# Substitutions on a minibinder for a class I SAM-dependent methyltransferase

The target is a class I SAM-dependent methyltransferase from Enterobacterales.

Target sequence: MDNAAFKAVINLYERHAQAFAALRPVSLTERPWLDRFIRYLPAGGHVLDIGCGTGSPVAEYLLGQGFRVTGIDSSPSMIALCRDKFPQASWKVADMRQLDLGKTFDGILAWDSFFHLCQSDQRDMFALFSAHARPGTVLMFNTGPEAGEAFGQFQGETLAHASLSPEEYASLMQDYDFQIVRHSAEDKACNGRTLWLAVKSVPGQPD

Starting minibinder sequence: MSLEEEVKKALEKVEEKVKKLKKSNDREVIRAFIKFLATEFQDVIDKLKKAGDKKAEIFKKIQQAMYDFIEEKIDQ

Predicted starting complex, target first:
């Protein structure tokens, strides 16, 4: 299927980066799950924030908790805001679908970003999560609760969301040696988000 | 060291990690348990699988149960 709305999401956020920055809530509704995520990290651990937006509130919280952050976003305007506001962290303009940073992280977070990928791109991302993970890396991302597409609005433009089924996400994570430690559909403590928390486990894989 | 001895040592270390986690849910205690489950414990699972030993499935269930226990302690 031609997913023009999904292809347009990158440009939508770039066009509206300042409006997005002004509208970000000051409260951290995702804090209970971020607190859970960081309990899986070593002290001062290094987190990859995929689709980091303006760096607030998520990367800002992680930095304030003493973690190192590398954030990536496809919007040059979002990254410019990150660099201005949080110069102590590492920021890179990058397309998550082609991500190759040449290193692994203690934590990988794709928060309020992953579901903007069409279904096929989402399947392809698990290899990239794995390539940036090592044994013990914690992965957290959120999706819709069931397979399908949804369309919302931002600044008068269509904003696409997609999800795979829970069974397919579990199968993909298993294929790439991510052990699911918590999944919560439409979690009331996280403003109705569907969340996945997993830990990278590496079975012996001869070359 | 024999696979049987590795199995025994892995289970003893699970007991040690459980005892520590019962006493403290500090980050270092939780992280050490997670790292053990994802590396040393996983290595035993992989060796059991390669040997066709049914204990591999039991060890997978133990691993999941230990992640469940870690989650329970984080919620406290």
């Amino acid at each position: 299927m031609d997913n023009a709305a999904f292809k347009a999401v990158i440009n939508l956020y770039e066009r509206h980066a300042q409006a997005f920055a002004a509208l970000r809530p000051v409260s951290l509704t995702e804090r209970p799950w971020l607190d859970r995520f960081i309990r899986y990290l070593p002290a001062g651990g290094h987190v990859l924030d995929i689709g980091c937006g303006t760096g607030s509130p998520v990367a800002e919280y992680l930095l304030g908790q003493g973690f190192r952050v590398t954030g990536i976003d496809s919007s040059p305007s979002m990254i410019a805001l990150c660099r201005d506001k949080f110069p102590q962290a590492s920021w890179k303009v990058a397309d998550m679908r082609q991500l190759d940073l040449g290193k692994t992280f203690d934590g990988i977070l794709a928060w309020d970003s992953f579901f903007h990928l069409c279904q096929s791109d989402q399947r392809d991302m698990f290899a990239l999560f794995s390539a940036h993970a090592r044994p013990g890396t914690v992965l957290m991302f959120n999706t819709g609760p069931e397979a399908g597409e949804a369309f919302g609005q931002f600044q008068g433009e269509t904003l696409a969301h997609a999800s795979l089924s829970p069974e397919e996400y579990a199968s993909l994570m298993q294929d790439y040696d991510f052990q699911i430690v918590r999944h919560s559909a439409e979690d009331k403590a996280c403003n109705g988000r569907t969340l996945w928390l997993a830990v990278k486990s590496v079975p012996g894989q001869p070359d | 060291m024999s696979l049987e001895e590795e199995v025994k040592k892995a289970l003893e270390k699970v007991e040690e990690k459980v005892k520590k986690l019962k006493k403290s849910n500090d980050r270092e205690v939780i992280r050490a348990f997670i790292k053990f489950l994802a590396t040393e414990f996983q290595d035993v699972i992989d060796k059991l699988k390669k040997a066709g030993d049914k204990k591999a499935e039991i060890f997978k269930k133990i691993q999941q149960a230990m992640y469940d226990f870690i989650e329970e302690k984080i919620d406290q």

All structures and binding effects described here are computed predictions; none has been measured.

## p.Asp26Ala

The starting design is the first parent. Its Asp26 lies in the loop before helix 2. What happens if alanine removes that charged side chain?

The substitution is predicted to weaken binding greatly, so the parent stays. Asp26 only just reaches the target's Arg39, and with Ala26 the model finds no dependable placement for the binder. Losing a negative charge near an arginine may contribute, but so slight a contact does not explain so large a loss.

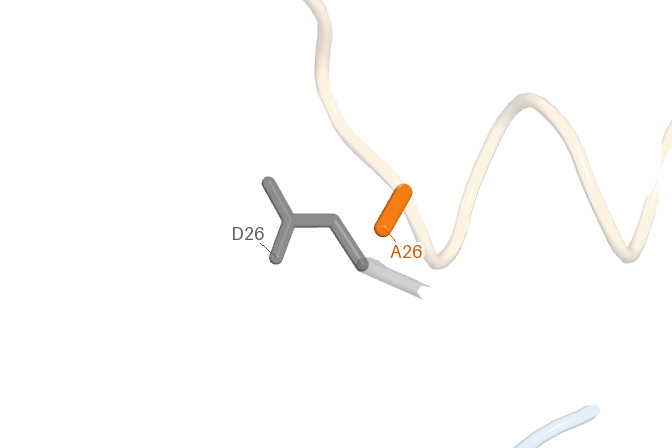
Close-up of p.Asp26Ala, with the old side chain in gray and the new one in orange; no target residue, which would be blue, is close enough to be drawn. Here and below, any dashes link polar atoms that lie close in one sampled model; the text counts only contacts that most of the models share.

## p.Arg31Val

Arg31 sits on helix 2. Can a short, uncharged valine take its place?

Predicted binding is about the same, and the parent is kept. Arg31's side chain hydrogen-bonds to the backbone of target Tyr40 and Gly136 and rests against Pro42. Val31 gives up those hydrogen bonds but touches Leu41 and Pro42, while the binder's Ile34 gains contact with Val199. Nonpolar contact probably offsets the lost polar ones.

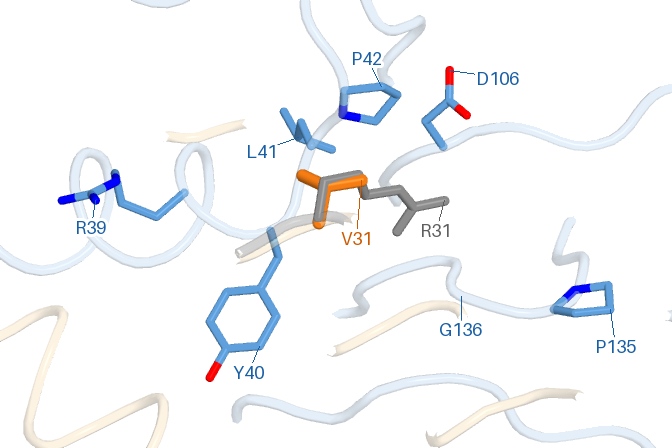
Close-up of p.Arg31Val with target residues Arg39, Tyr40, Leu41, Pro42, Asp106, Pro135 and Gly136.

## p.Ile70Trp with p.Glu71Lys

These neighbors are on helix 3. What does the parent gain or lose when one becomes a large aromatic and the other switches from negative to positive?

The pair is predicted to bind much more weakly, and the parent stands. Ile70 makes only marginal contact with target Tyr40, but Glu71 forms salt bridges with Arg36 and Arg182 and a hydrogen bond to Tyr40. The variant's pose is unreliable. Lys71 would place positive charge near two arginines, a likely problem, though this step cannot separate it from Trp70.

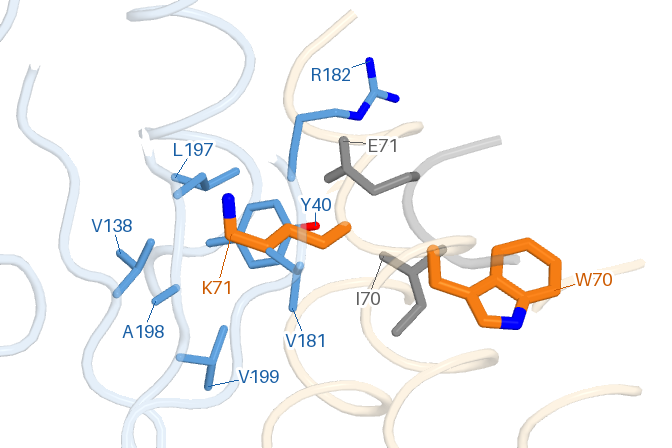
Close-up of p.Ile70Trp and p.Glu71Lys, laid onto the parent's pose, with target residues including Tyr40, Val181, Arg182 and Val199.

## p.Asn25Leu

Asn25 is in the loop before helix 2. Would a greasy leucine serve there?

Binding is predicted to be far weaker, so Asn25 remains. In the parent, this residue's backbone hydrogen-bonds to target Arg39. Leucine has a backbone too, so that contact alone does not explain why the model loses its grip on the complex. Swapping a polar side chain for a nonpolar one in a loop may matter.

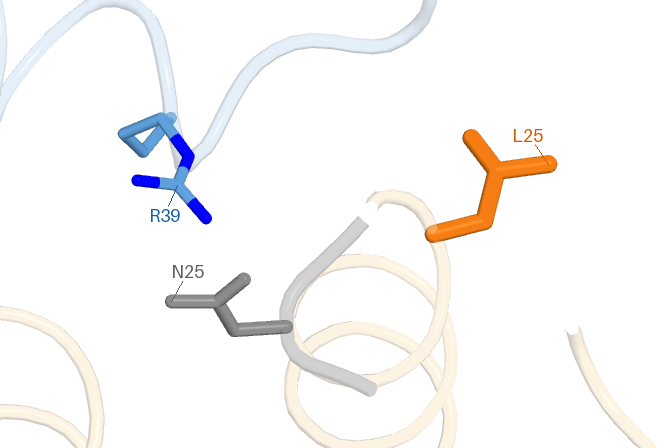
Close-up of p.Asn25Leu, laid onto the parent's pose, with target residue Arg39.

## p.Glu71Lys with p.Asp75Tyr

Both acids lie on helix 3. How does the parent fare if one turns basic and the other becomes a neutral aromatic?

The double substitution is predicted to weaken binding greatly and is not carried forward. Glu71 and Asp75 each form salt bridges with target Arg36 and Arg182, and no trustworthy pose survives their replacement. Removing both negative charges opposite two arginines is a plausible cause, with the two shares unresolved.

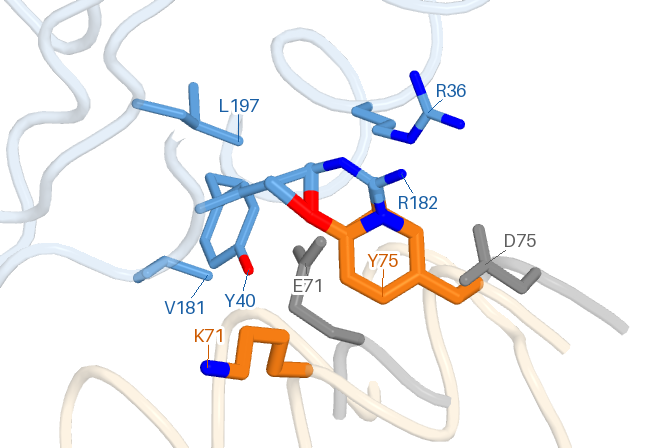
Close-up of p.Glu71Lys and p.Asp75Tyr with target residues Arg36, Tyr40, Val181, Arg182 and Leu197.

## p.Val14Thr with p.Glu71Lys

Here Lys71 is paired with a change on helix 1, where Val14 becomes the similarly sized but polar threonine. What is the result?

Much weaker binding is predicted, and the parent is retained. Val14 has no lasting contact with the target, whereas Glu71 holds Arg36, Arg182 and Tyr40. Once more the binder cannot be placed with confidence. The contacts point toward the charge reversal at 71, but Thr14 could also disturb the binder itself.

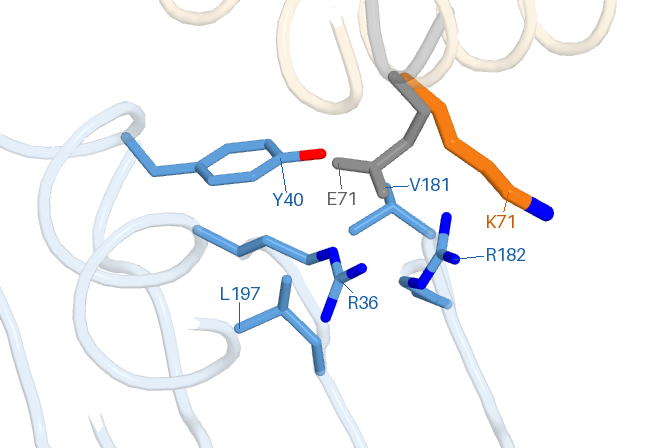
Close-up of p.Glu71Lys with target residues Arg36, Tyr40, Val181, Arg182 and Leu197.

## p.Ala38Phe with p.Ile70Tyr

Ala38 is on helix 2 and Ile70 on helix 3. Can the parent accept an aromatic ring at both?

It is predicted to bind much more weakly with them, so neither is kept. Ala38 lies lightly against a stretch that includes target Pro135, Gly136 and Val199 to Val202; Ile70 only grazes Tyr40. The new complex is not confidently modelled. Added bulk is a reasonable suspect, at either position or both.

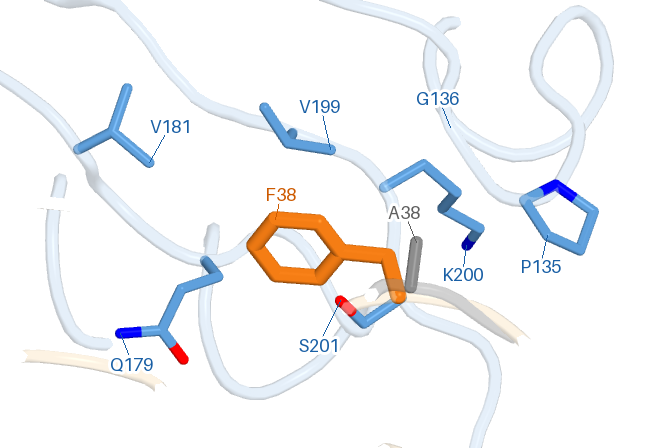
Close-up of p.Ala38Phe, laid onto the parent's pose, with target residues including Pro135, Gly136, Val199, Lys200 and Ser201.

## p.Asn25Tyr

What if the loop residue Asn25 becomes tyrosine, which is large and aromatic but still carries a hydroxyl?

This too is predicted to bind much more weakly, leaving the parent unchanged. The backbone hydrogen bond to target Arg39 is again no longer reliably modelled. Since tyrosine keeps some polarity, losing polarity cannot be the whole story at this position; the contacts leave the cause open.

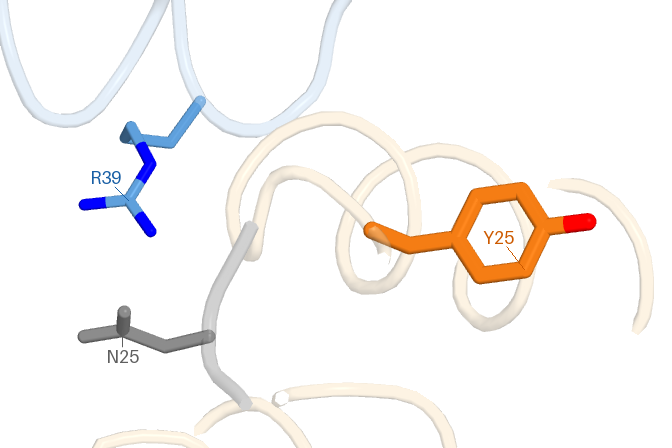
Close-up of p.Asn25Tyr, laid onto the parent's pose, with target residue Arg39.

## p.Ile34Phe with p.Ile74Phe

Ile34, on helix 2, and Ile74, on helix 3, are both branched and nonpolar. Will phenylalanine do the same work?

The pair is predicted to weaken binding greatly, and both isoleucines stay. Each rests against target Tyr40, and Ile74 also touches Arg39. With two phenylalanines the predicted arrangement is no longer dependable. Nonpolar character is preserved, so the larger, flat rings may simply fit poorly, though the step does not show which one matters.

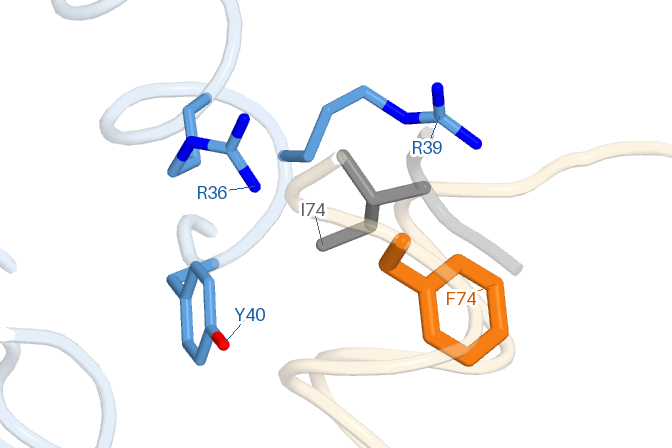
Close-up of p.Ile74Phe, laid onto the parent's pose, with target residues Arg36, Arg39 and Tyr40.

## p.Ala38His

Now Ala38 changes alone, to histidine. Does a polar ring suit this part of helix 2?

Predicted binding falls sharply, and alanine is kept. The small methyl side chain had only light contact with target residues such as Gly136, Lys200 and Ser201, and the histidine variant yields no reliable complex. Its greater size is the likeliest difficulty.

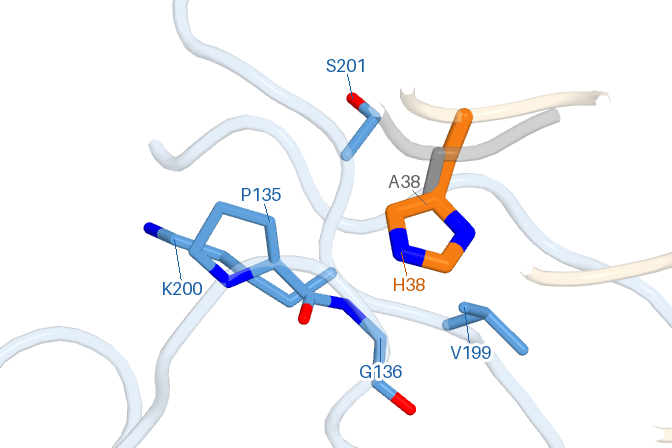
Close-up of p.Ala38His with target residues Pro135, Gly136, Val199, Lys200 and Ser201.

## p.Ala38Met

Methionine is flexible and has no ring. Is it easier to accommodate at position 38?

Apparently not: it is predicted to bind much more weakly, and the parent continues unchanged. As with histidine, the light contacts around target Pro135 to Gly136 and Val199 to Val202 give way to an uncertain placement. Phenylalanine, histidine and methionine differ in polarity but all exceed alanine in size, which suggests limited room.

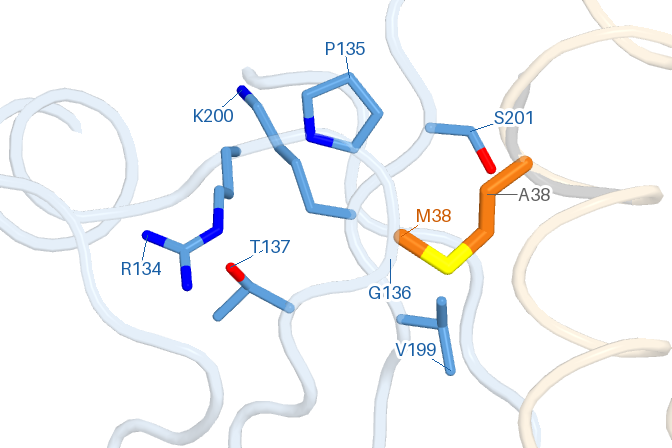
Close-up of p.Ala38Met, laid onto the parent's pose, with target residues including Pro135, Gly136, Val199, Lys200 and Ser201.

## p.Arg27Ile with p.Arg31Val

Val31 returns, now beside a second loss of arginine on helix 2. Can the parent spare both?

The combination is predicted to bind far more weakly and is dropped. Arg27's side chain hydrogen-bonds to the backbone of target Ile38 and Leu41 and lies against Ala43. Isoleucine cannot form those hydrogen bonds, and the pose becomes unreliable. Because Val31 alone made little difference, suspicion falls on Ile27, or on losing both arginines together.

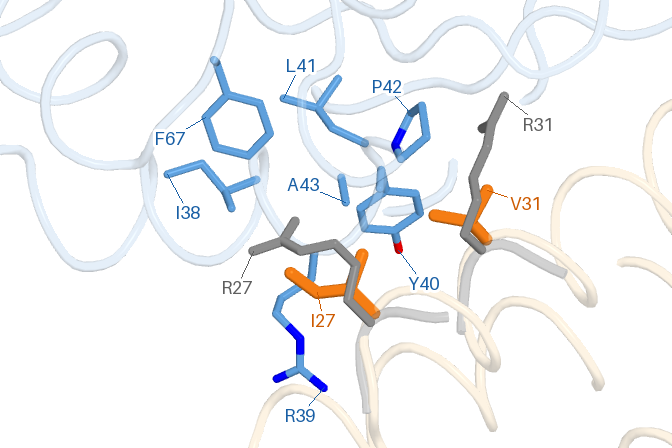
Close-up of p.Arg27Ile and p.Arg31Val with target residues including Ile38, Arg39, Tyr40, Leu41, Pro42 and Ala43.

## p.Gln63Val

Gln63 is on helix 3. What follows from exchanging its amide for a small hydrocarbon side chain?

The substitution is predicted to weaken binding greatly, so glutamine stays. It only skims target Gln179 and Ser201, yet the valine variant has no dependable pose. Both neighbors are polar, which may favor an amide, but such faint contacts do not account for the scale of the loss.

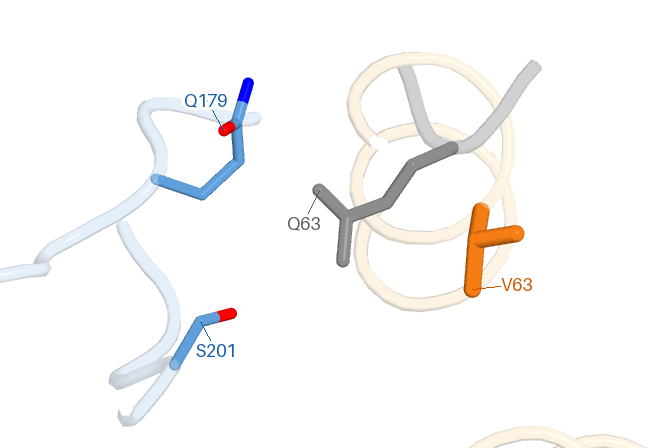
Close-up of p.Gln63Val, laid onto the parent's pose, with target residues Gln179 and Ser201.

## p.Asn25Val

Would valine, smaller than leucine or tyrosine, be tolerated in the loop at position 25?

Much weaker binding is predicted here as well, and the parent keeps Asn25. The backbone hydrogen bond to target Arg39 is not confidently recovered. Three quite different side chains have now failed in the predictions, so the model seems to prefer asparagine itself, for reasons the contacts do not reveal.

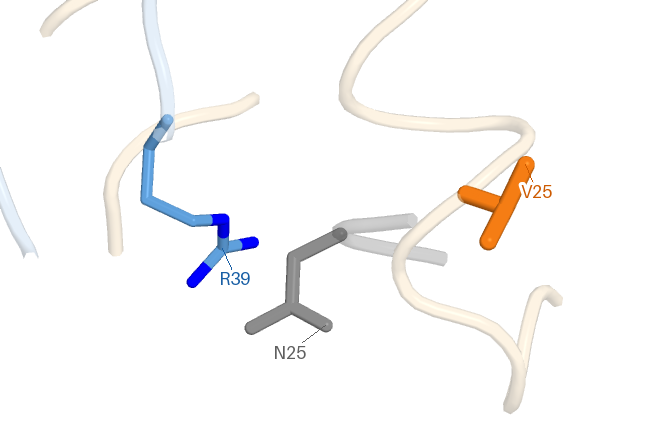
Close-up of p.Asn25Val, laid onto the parent's pose, with target residue Arg39.

## p.Met66Ser with p.Glu71Asp

On helix 3, Met66 becomes a small polar serine, while Glu71 becomes aspartate, keeping its charge on a shorter side chain. How does this pair compare with the parent?

It is predicted to bind much more tightly and becomes the new parent. Asp71 retains the salt bridges with target Arg36 and Arg182 and the hydrogen bond to Tyr40, and its backbone now hydrogen-bonds to Arg36. Gln63 gains a hydrogen bond to Gln179, although Asp75 loses its salt bridge with Arg182. Residue 66 has no steady contact before or after. The shorter acid may let the helix sit closer, but the pair's effect cannot be divided.

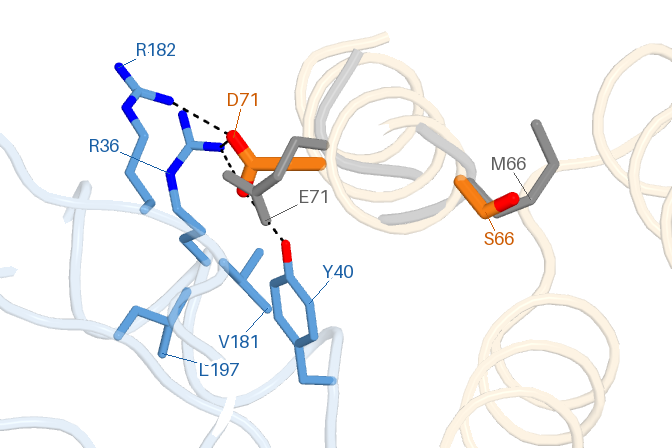
Close-up of p.Met66Ser and p.Glu71Asp with target residues Arg36, Tyr40, Val181, Arg182 and Leu197.

## p.Asp46Asn

Starting from the parent with Ser66 and Asp71, Asp46 on helix 2 becomes asparagine. What does trading a charge for a neutral amide do?

It is predicted to strengthen binding, and Asn46 is carried forward. Asp46 merely lies against target Gly204 in this parent; Asn46 keeps that contact, adds Gln205, and its side chain hydrogen-bonds to the backbone of Pro203 and Gln205. An amide can both give and receive hydrogen bonds, which probably suits exposed backbone.

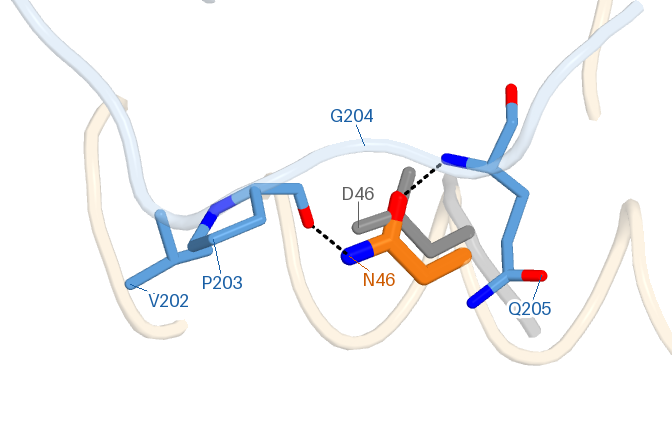
Close-up of p.Asp46Asn with target residues Val202, Pro203, Gly204 and Gln205.

## p.Arg27Tyr with p.Ile70Met

The parent now carries Ser66, Asp71 and Asn46. Can tyrosine replace Arg27 on helix 2 while methionine replaces Ile70 on helix 3?

The pair is predicted to bind much more weakly, and the parent is retained. Arg27's hydrogen bonds to the backbone of target Ile38 and Leu41 disappear; Tyr27 rests on Arg39 instead. Met70 still touches Tyr40, but Asp71 loses its backbone hydrogen bond to Arg36. The lost polar contacts fit the decline, without assigning it to one substitution.

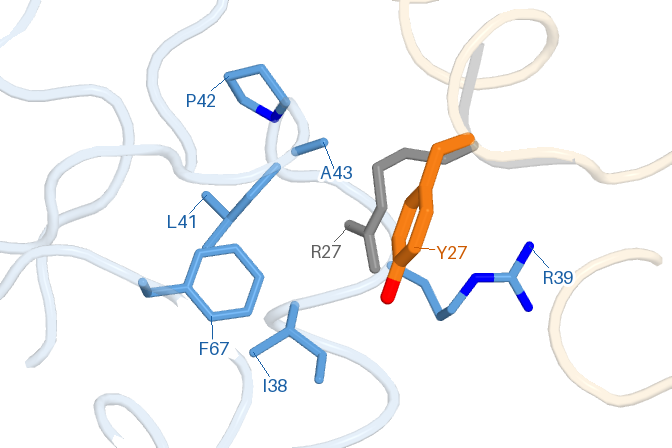
Close-up of p.Arg27Tyr with target residues Ile38, Arg39, Leu41, Pro42, Ala43 and Phe67.

## The resulting design

The best design is this last parent, carrying p.Asp46Asn, p.Met66Ser and p.Glu71Asp. It is predicted to bind much more tightly than the starting design.

Final minibinder sequence: MSLEEEVKKALEKVEEKVKKLKKSNDREVIRAFIKFLATEFQDVINKLKKAGDKKAEIFKKIQQASYDFIDEKIDQ

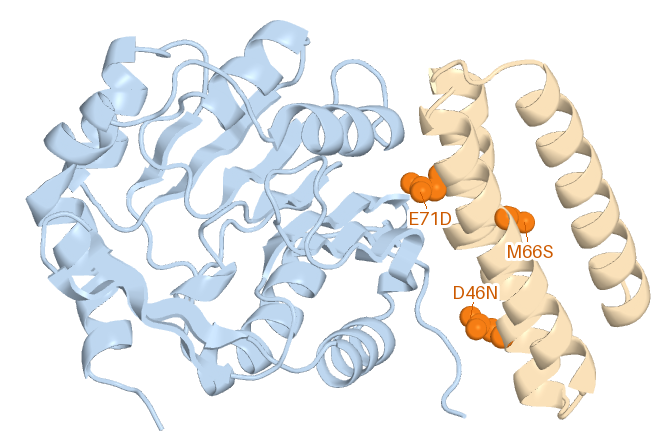
The whole final complex, with the target in pale blue, the binder in pale orange, and the side chains that differ from the start as orange spheres.

## What this target wants from a binder

The predictions favor negative charge on helix 3 facing target Arg36 and Arg182. Aspartate at 71, with Asp75 nearby, fills that role; lysine at 71 fails in every combination tried, though never tested alone.

On helix 2, they favor side chains that hydrogen-bond to the target's backbone: Arg27 to Ile38 and Leu41, and Asn46 to Pro203 and Gln205. Replacing Arg27 goes badly both times, always with a partner, whereas Arg31 can become valine at little predicted cost. Lys49, never varied, pairs with Asp207.

Around target Tyr40, isoleucines at 34, 70 and 74 provide nonpolar contact. Larger aromatics there appear only in losing pairs, so caution is reasonable but the blame is unsettled. Position 38 calls for something as small as alanine, since every larger side chain tried does poorly. Gln63 is best left polar, near Gln179, and Asn25 best left alone, even though its contacts do not explain why. In short, the predictions advise against positive charge near the two arginines, bulk at 38, and giving up Arg27's hydrogen bonds.